The target is CD209 antigen-like protein C from Cyprinoidei, a relative of the sugar-binding C-type lectins; the sequence shown may be only one of its domains.

Target sequence: MNWSDSRKYCRDRGADLVTIKNIDKQKFISSFVKEIVWIGLSDIENEGKMKWVDESSPKQEFWAGGEPSNTGGNEDCVELIPSYDILKNWNNISCSVKKRGICEK

The binder is an antibody Fv, a heavy chain (VH) paired with a light chain (VL). Residues are numbered sequentially along each chain as shown, not by an antibody scheme.

Starting design: VH: EVKLDETGGGLVQPGRPMKLSCVASGFDFDDSWMNWVRQSPEKGLEWVAQIDNKQYNYETYYSDSVKGRFTISRDDSKSSVYLQMNNLRAEDMGIYYCTSPLSSRSYWGQGTLVTVSA VL: DVVMTQTPLSLPVSLGDQASISCRSSQSSLNNPYFKFLHWYLQKPGQSPKLLIYKVSNRASGVPDRFSGSGSGTDFTLKISRVEAEDLGVYFCSQYFKDVYTFGGGTKLEIK

Backbone model:
Amino acid sequence: MNWSDSRKYCRDRGADLVTIKNIDKQKFISSFVKEIVWIGLSDIENEGKMKWVDESSPKQEFWAGGEPSNTGGNEDCVELIPSYDILKNWNNISCSVKKRGICEK
Amino acid sequence: EVKLDETGGGLVQPGRPMKLSCVASGFDFDDSWMNWVRQSPEKGLEWVAQIDNKQYNYETYYSDSVKGRFTISRDDSKSSVYLQMNNLRAEDMGIYYCTSPLSSRSYWGQGTLVTVSA
Amino acid sequence: DVVMTQTPLSLPVSLGDQASISCRSSQSSLNNPYFKFLHWYLQKPGQSPKLLIYKVSNRASGVPDRFSGSGSGTDFTLKISRVEAEDLGVYFCSQYFKDVYTFGGGTKLEIK
């Protein structure tokens, strides 16, 4: 599923895509998932400005490889890559890429 | 205009120390991880060290070839990054580049030459 | 430790030719796929390296569309559809994994 379909899947079940706002939750999610997953962070509504699905701004961030990219337009949604360092495993990528999402109530 | 300006290279005897400096401008230095990368004819490009920014607690990372001998540091008030090189060896010889993250926002300086000779 | 192997080491071309440069990781896909943070740099004579392609296939700002990157797993390719004189120099791939960076040995693109 792309990011939007993953979000819809979660919302249809009374949940939404996961938010990760502190180091303890980042460690838990990173240890739990076994494949690359969507998380509830994107800049779909305001290009260049990342927002969680609950409309809050990220405060503590866990980017890999010097991300996010500062090129416009094409990297709107955030994936978590569990094979990377658990405190540096976020990557921004096209929202159209298909992968599973993590739901949270 | 982005600018990274390395200084401090030169001739040094084996076993002796040297400190490199890099002054950055034209980008958000405080929000950037910073790196040293070296280049030699024998080994090509070789990553040396990274220092994270304040958000990542200024954590430091080193290639195995320099661990225990080199120390990366930064001073955000001067937009500067440093490389303290101790116990220099012949294999450390080369051009040392100061770089921003080795990713989509990769900026490189012009390099400073380190020559290790008896 | 990961080794990035570039082939060929030297690529002589005529202007207007297509060029293809390969970058391969020594790490098996079982433990450490590098498919996300693979970048390409061009170092022209007397200059520092400059970013060409980031994250496998994305062109850096100002890079012409004759440059394209592709690949997955351990095998990655940079293609130049029509080589121009300004494209000559040494091409390096790089990868990032768990705060470790590794560069390929370089490919020199030069005139026949």

The site was mostly loops, with a strand edge contributing E79, N91, N92 and I93. It mixed charge (K34, K59 and K88 against E35, E61, E67, E79 and D85), small residues (A64, G65, G66) and greasy or aromatic ones (I36, I81, Y84). In the starting model, VH surrounded K88 with W33, D52, Y56 and Y61. VL set F37 and Y96 against the A64-G65 stretch, while its K55 paired with E67 and hydrogen-bonded to S69, N91 and N92.

Every structure and every verdict below is computed: a model's judgement of the predicted interface, not a laboratory assay, decides how each change is labelled.

**Round 1: VL K36->Y**

The first change replaced K36, in CDR-L1, with tyrosine. The lysine had formed a salt bridge with the target's E79. The change is predicted to be strongly damaging, so K36 stayed. The model could not place Y36 with confidence, so its contacts cannot be read. A likely reason is charge: tyrosine has no positive charge to offer E79.

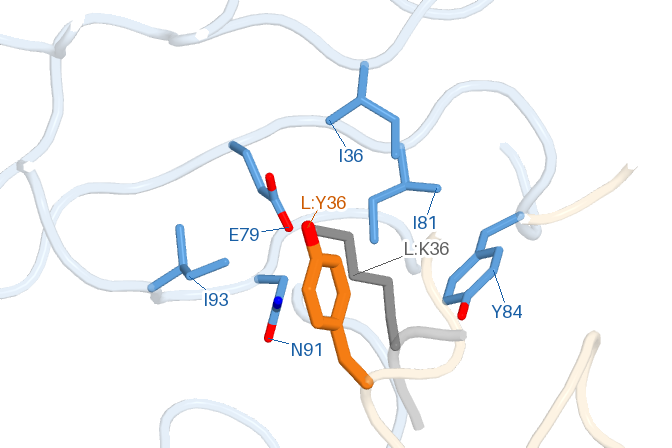
VL K36->Y, with the old side chain in gray, the new one in orange and target residues, including E79, I81 and N91, in blue. Here and below, any dashes link polar atoms that lie close in one sampled model; only those that persist from model to model count as bonds in the text.

**Round 2: VL P33->Q**

Also in CDR-L1, P33 became glutamine. The proline had made no lasting contact with the target. The predicted effect is positive, and Q33 was carried forward into the best design so far. The new side chain lay against the target's I36, and VL Y96 gained contact with Y84. Glutamine is longer and more polar than proline, which may have let this position take part in the interface.

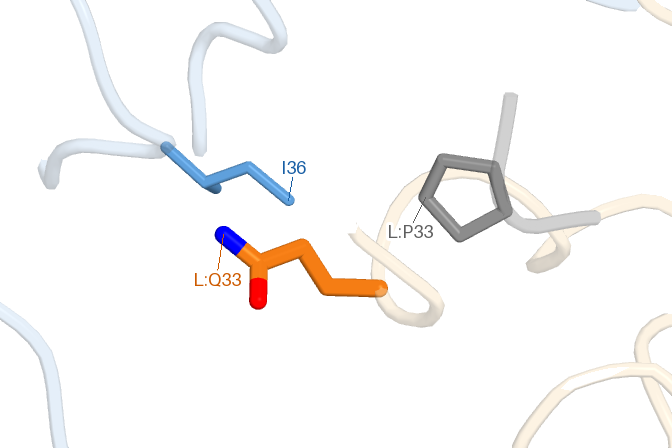
VL P33->Q beside the target's I36, with the old binder laid onto the new pose.

**Round 3: VH Q50->Y**

This change put tyrosine at Q50 in CDR-H2, where glutamine had touched K88 only weakly. It is predicted to be damaging, and Q50 was kept. Y50 did form a hydrogen bond to K88, but the gain came with shifts in VL: F37 lost G65 and picked up I81, while Y96 lost A64 and gained a hydrogen bond from its own backbone to Y84. Perhaps the bulkier ring disturbed packing that was already in place.

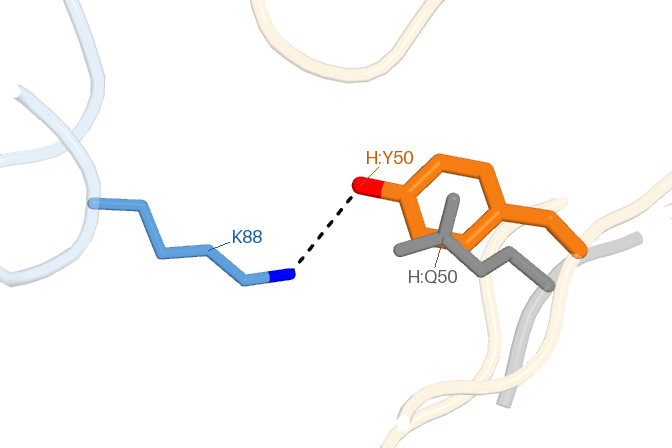
VH Q50->Y near the target's K88.

**Round 4: VL K98->H + D99->Y**

Two neighbours in CDR-L3 changed together. K98 had lain against Y84 and hydrogen-bonded to the backbone of S83. D99 had a mixed position, in a salt bridge with K88 but close to the like-charged D85. The pair is predicted to be strongly damaging, and neither change was kept. Neither new side chain was placed confidently. Losing the salt bridge to K88 may have contributed, but the round cannot say which change did the harm.

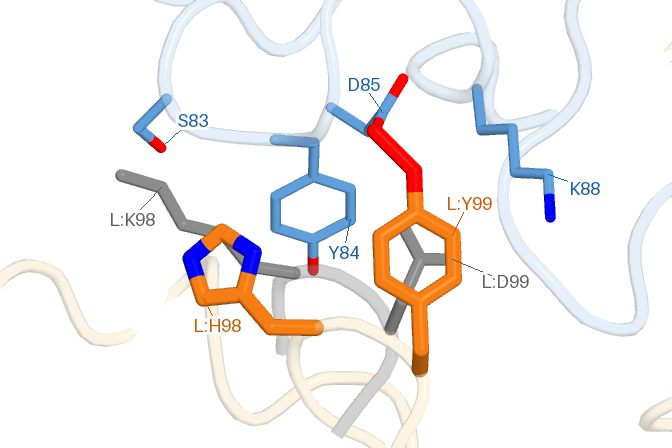
VL K98->H and D99->Y, with the target's S83, Y84, D85 and K88.

**Round 5: VH Q55->K + VL Y54->D**

Here Q55 in CDR-H2, which had only brushed K59, Q60 and E61, became lysine, and Y54, a VL framework residue resting against S69, became aspartate. The combined effect is predicted to be negative, and both original residues stayed. Yet the new contacts looked reasonable: K55 of VH formed a salt bridge with E61, and D54 hydrogen-bonded to T71. Elsewhere, VH W33 lost G66, VL F37 lost G65 and VL Y96 lost A64. The new polar contacts may not have repaid that lost packing; the two changes were not separated.

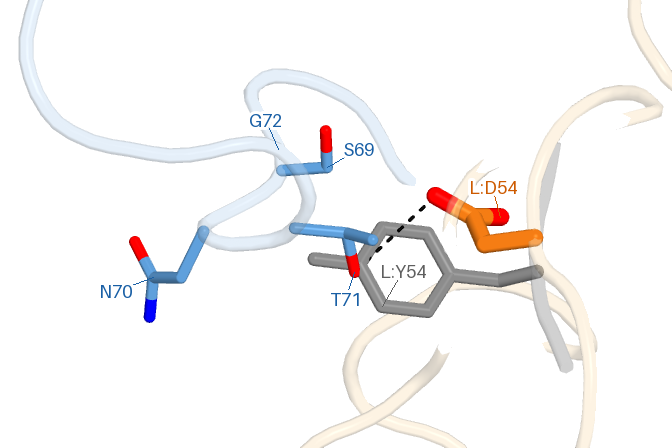
VL Y54->D, with the target's S69, N70 and T71.

**Round 6: VH L102->Y + VL F37->W**

L102, in CDR-H3, had no lasting target contact. F37, in CDR-L1, was far busier, lying against A64, G65, E67, Y84 and N91. Changing them to tyrosine and tryptophan is predicted to be strongly damaging, so both were left as they were. The model gave no trustworthy placement for either. Tryptophan is larger than phenylalanine and may not have fitted among so many neighbours, though L102->Y could equally be to blame.

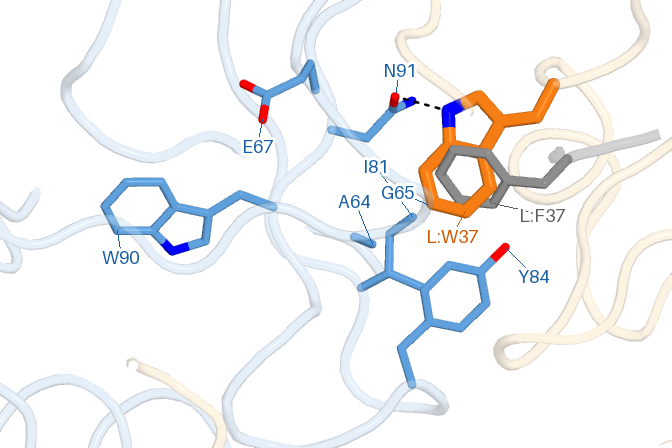
VL F37->W, with the target's A64, G65, E67, Y84 and N91.

**Round 7: VH Q55->N + VL K36->Y**

K36->Y returned, this time on the design carrying Q33 and joined by asparagine at VH Q55. K36 now touched I81 as well as bridging to E79; Q55 still made only weak contact with K59, Q60 and E61. The pair is predicted to be strongly damaging, and neither was adopted. Neither new residue was confidently placed. The lost charge opposite E79 is again a plausible cause, but this round alone does not isolate it.

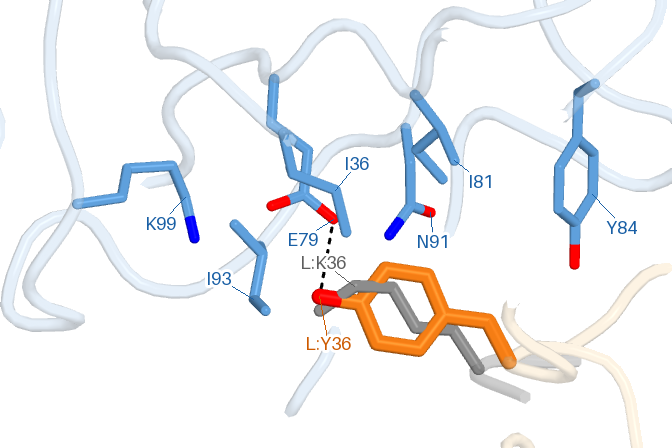
VL K36->Y, with the target's E79, I81 and N91.

**Round 8: VL F97->I**

F97, in CDR-L3, had rested on the target's Y84 and was changed to isoleucine. The predicted effect is negative, and F97 remained. I97 kept no lasting contact with the target, and neighbouring Y96 lost both A64 and Y84. Isoleucine is greasy too, but it is smaller and has no aromatic ring to set against Y84, which may explain the loss.

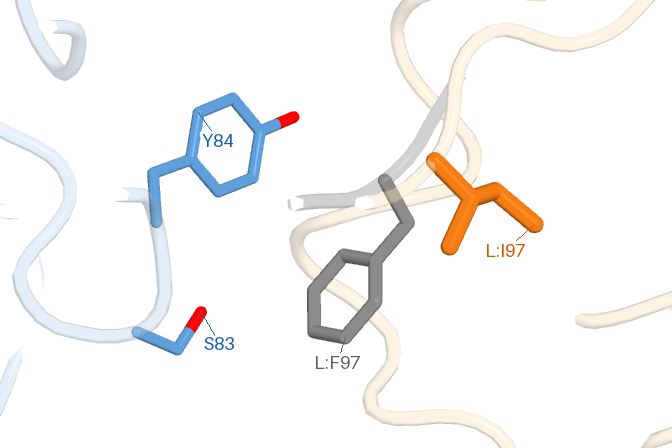
VL F97->I beside the target's S83 and Y84.

**Round 9: VL K36->Y**

The same tyrosine was now tried alone on the design with Q33. As before, K36 bridged to E79 and touched I81. The change is predicted to be strongly damaging, and K36 stayed. Once more, Y36 had no reliable placement. With no companion change, the result belongs to this position, and it fits a need for positive charge facing E79.

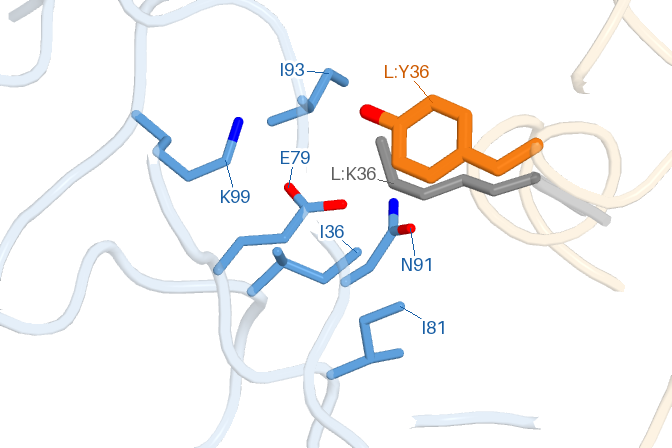
VL K36->Y on its own, with the target's E79, I81 and N91.

**Round 10: VL K98->R**

K98 in CDR-L3, which lay against Y84 and hydrogen-bonded to the backbone of S83, became arginine. The change is predicted to be tolerated, with essentially no difference, so the best design so far kept its lysine. R98 reproduced both contacts, and VH Y56 picked up F62 and the backbone of E61. Arginine keeps the positive charge, which probably explains the easy exchange.

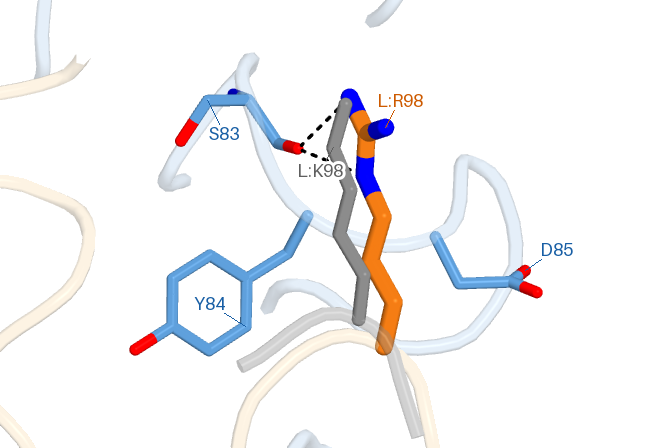
VL K98->R, with the target's S83, Y84 and D85.

**Round 11: VH R105->F + VL Y96->S**

By this point R105 in CDR-H3 touched only P68, and weakly, while Y96 in CDR-L3 lay across A64, G65 and Y84. Phenylalanine and serine replaced them. The pair is predicted to be strongly damaging, and neither was kept. Neither new side chain was placed with confidence. Serine is too small to cover what tyrosine had covered, a likely contributor, though R105->F was not tested apart from it.

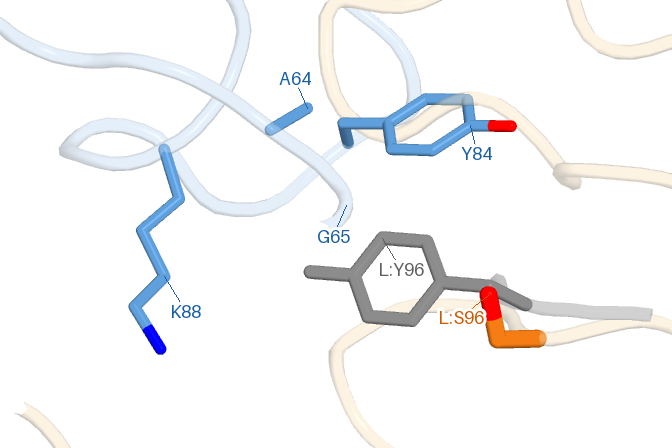
VL Y96->S, with the variant laid onto the earlier design's pose near the target's A64, G65, Y84 and K88.

**Round 12: VL Y34->F + D99->S**

Y34, in CDR-L1, had hydrogen-bonded to Y84 through its backbone. D99, in CDR-L3, still bridged to K88 while sitting near D85. They became phenylalanine and serine. Together the changes are predicted to be advantageous, and both were carried forward. The contacts themselves thinned: F34 only grazed S83 and Y84, and S99 only grazed K88. Relief of the repulsion between D99 and D85 may have outweighed the lost salt bridge, but the share owed to each change is unknown.

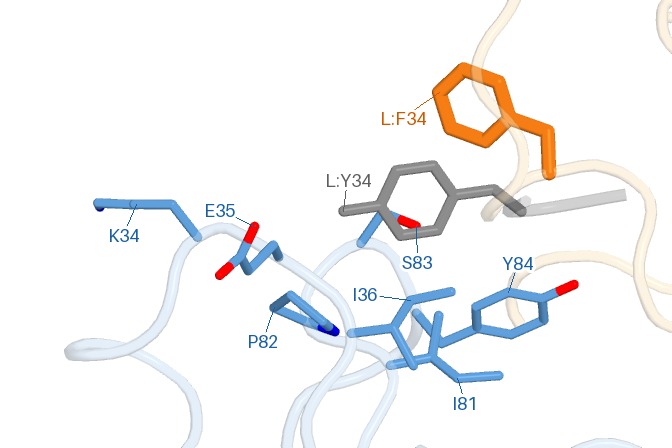
VL Y34->F, with the target's I36, P82, S83 and Y84 among the nearby residues.

**Round 13: VL Y54->N + Y96->G**

Y54 had rested against S69, and Y96 against A64, G65 and Y84. Asparagine and glycine took their places. The predicted effect is strongly negative, so both tyrosines stayed. No confident placement was available for either new residue. Glycine has no side chain to fill the space left by Y96, which may account for much of the damage, but Y54->N changed alongside it.

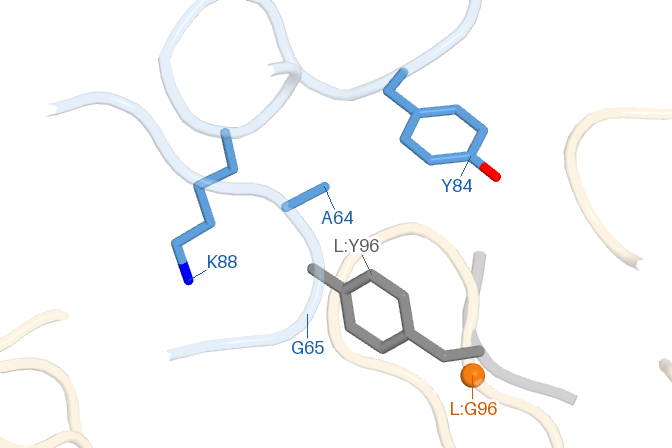
VL Y96->G, with the target's A64, G65, Y84 and K88.

**Round 14: VL K36->L**

K36, still paired with E79 and touching I81, was now changed to leucine. This is predicted to be damaging, though less severely than tyrosine had been, and the lysine stayed. L36 lay against N91 and lost the salt bridge. Leucine is greasy and uncharged, so the result again suggests that the charge facing E79 matters.

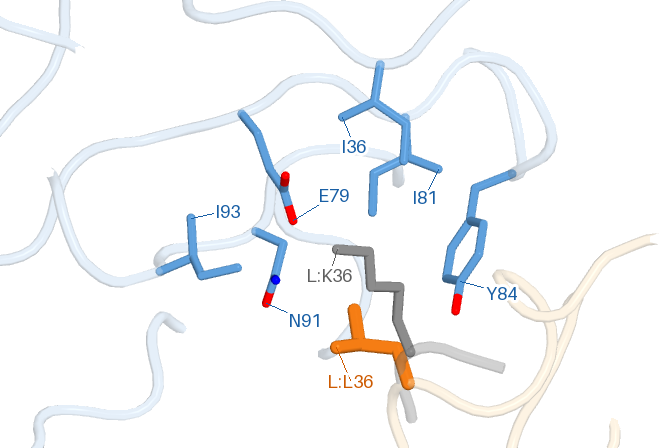
VL K36->L, with the target's E79, I81 and N91.

**Round 15: VL K98->F**

This round put phenylalanine at K98, which had been lying against Y84. The change is predicted to be strongly damaging, and K98 was retained. F98 touched both Y84 and D85, and S99 gained a hydrogen bond to K88, but VH W33 lost G66 and VL Y96 lost A64 and Y84. Since arginine had been tolerated here, the missing positive charge is a reasonable suspect.

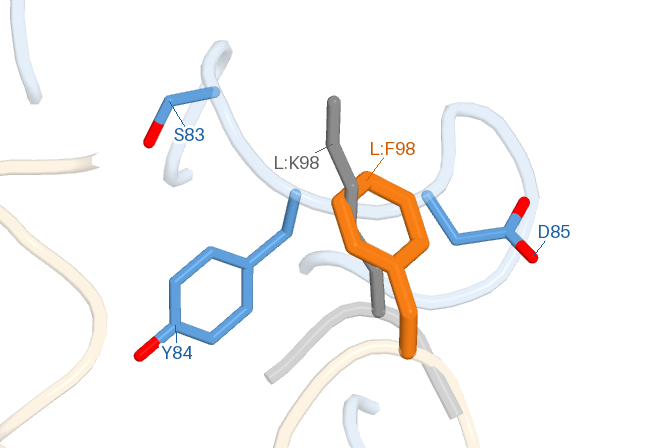
VL K98->F, with the target's S83, Y84 and D85.

**Round 16: VL F37->L + S99->N**

F37 had lain against A64, G65, Y84 and N91, while S99 only grazed K88. They became leucine and asparagine. The pair is predicted to be damaging, and neither was adopted. N99 hydrogen-bonded to both D85 and K88, and L37 kept A64 and Y84 and touched E67. However, L37 no longer reached G65 or N91, and Y96 lost A64 and Y84. Losing the aromatic ring at 37 may have cost more than N99 gained, although the two were not separated.

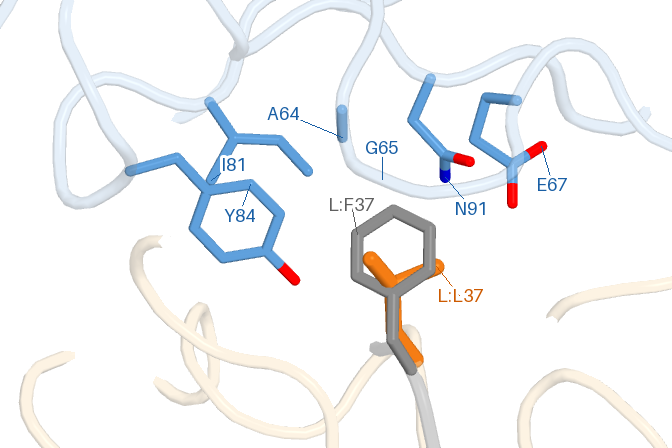
VL F37->L, with the target's A64, G65, E67, Y84 and N91.

**Round 17: VL F35->G**

F35, in CDR-L1, had made only faint contact with Y84 and was changed to glycine. The change is predicted to be advantageous, and G35 was carried forward. It made no lasting contact of its own. F35 had little contact to lose, but the contacts do not explain why its removal helped.

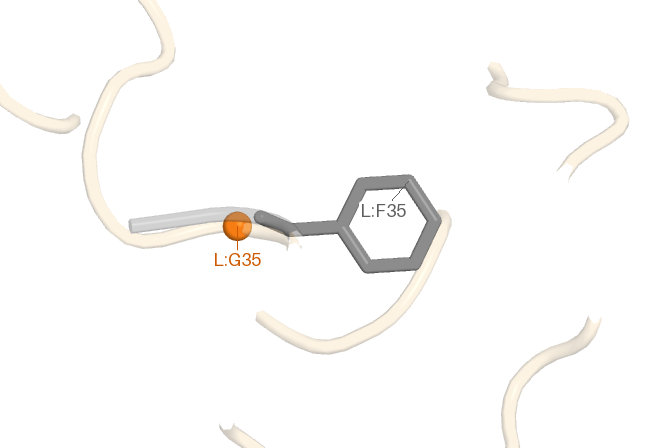
VL F35->G, where no target residue is close enough to be drawn.

**The final design**

The best design overall is the one from round 17. It carries four changes from the start, all in VL: P33->Q, Y34->F, F35->G and D99->S. It is predicted to be far better than the starting design, with moderate confidence in its interface.

Final design: VH: EVKLDETGGGLVQPGRPMKLSCVASGFDFDDSWMNWVRQSPEKGLEWVAQIDNKQYNYETYYSDSVKGRFTISRDDSKSSVYLQMNNLRAEDMGIYYCTSPLSSRSYWGQGTLVTVSA VL: DVVMTQTPLSLPVSLGDQASISCRSSQSSLNNQFGKFLHWYLQKPGQSPKLLIYKVSNRASGVPDRFSGSGSGTDFTLKISRVEAEDLGVYFCSQYFKSVYTFGGGTKLEIK

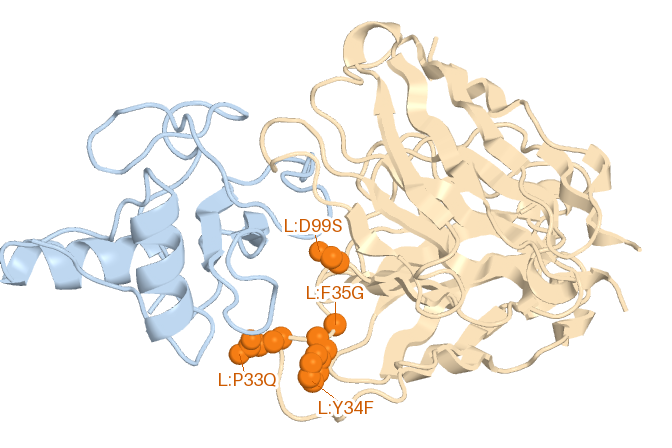
The whole final complex, with the target in pale blue, the binder in pale orange and the side chains that differ from the start as orange spheres.

**What this target wants from a binder**

The predictions favor a positive charge at VL 36, facing E79: tyrosine and leucine both failed there alone. They also favor one at VL 98, where arginine matched lysine and phenylalanine did not. VL 97 favors an aromatic ring against Y84 over isoleucine.

VL F37 and Y96 appear to want large aromatic side chains over A64, G65 and Y84. That lesson is less certain, because every replacement there came with a second change. Tryptophan at 37 also fared badly, so extra size is not clearly welcome.

VL 33 favors glutamine, which in the final model touches I36 and I81 and hydrogen-bonds to S83. VL 35 favors glycine over phenylalanine. At VL 99, serine came with a gain and may ease repulsion from D85, but it arrived together with Y34->F.

VL K55, which holds E67, S69, N91 and N92, and the VH group W33, D52, Y56 and Y61 around K88 look central in the model. None of them was varied, so their importance is inferred from contacts alone.

What to avoid, on these predictions, is removing the positive charges at VL 36 and 98, shrinking the aromatic patch, or adding bulk at VH 50. A new hydrogen bond or salt bridge is no guarantee of improvement: several changes gained one and were still predicted to be worse when packing elsewhere was lost.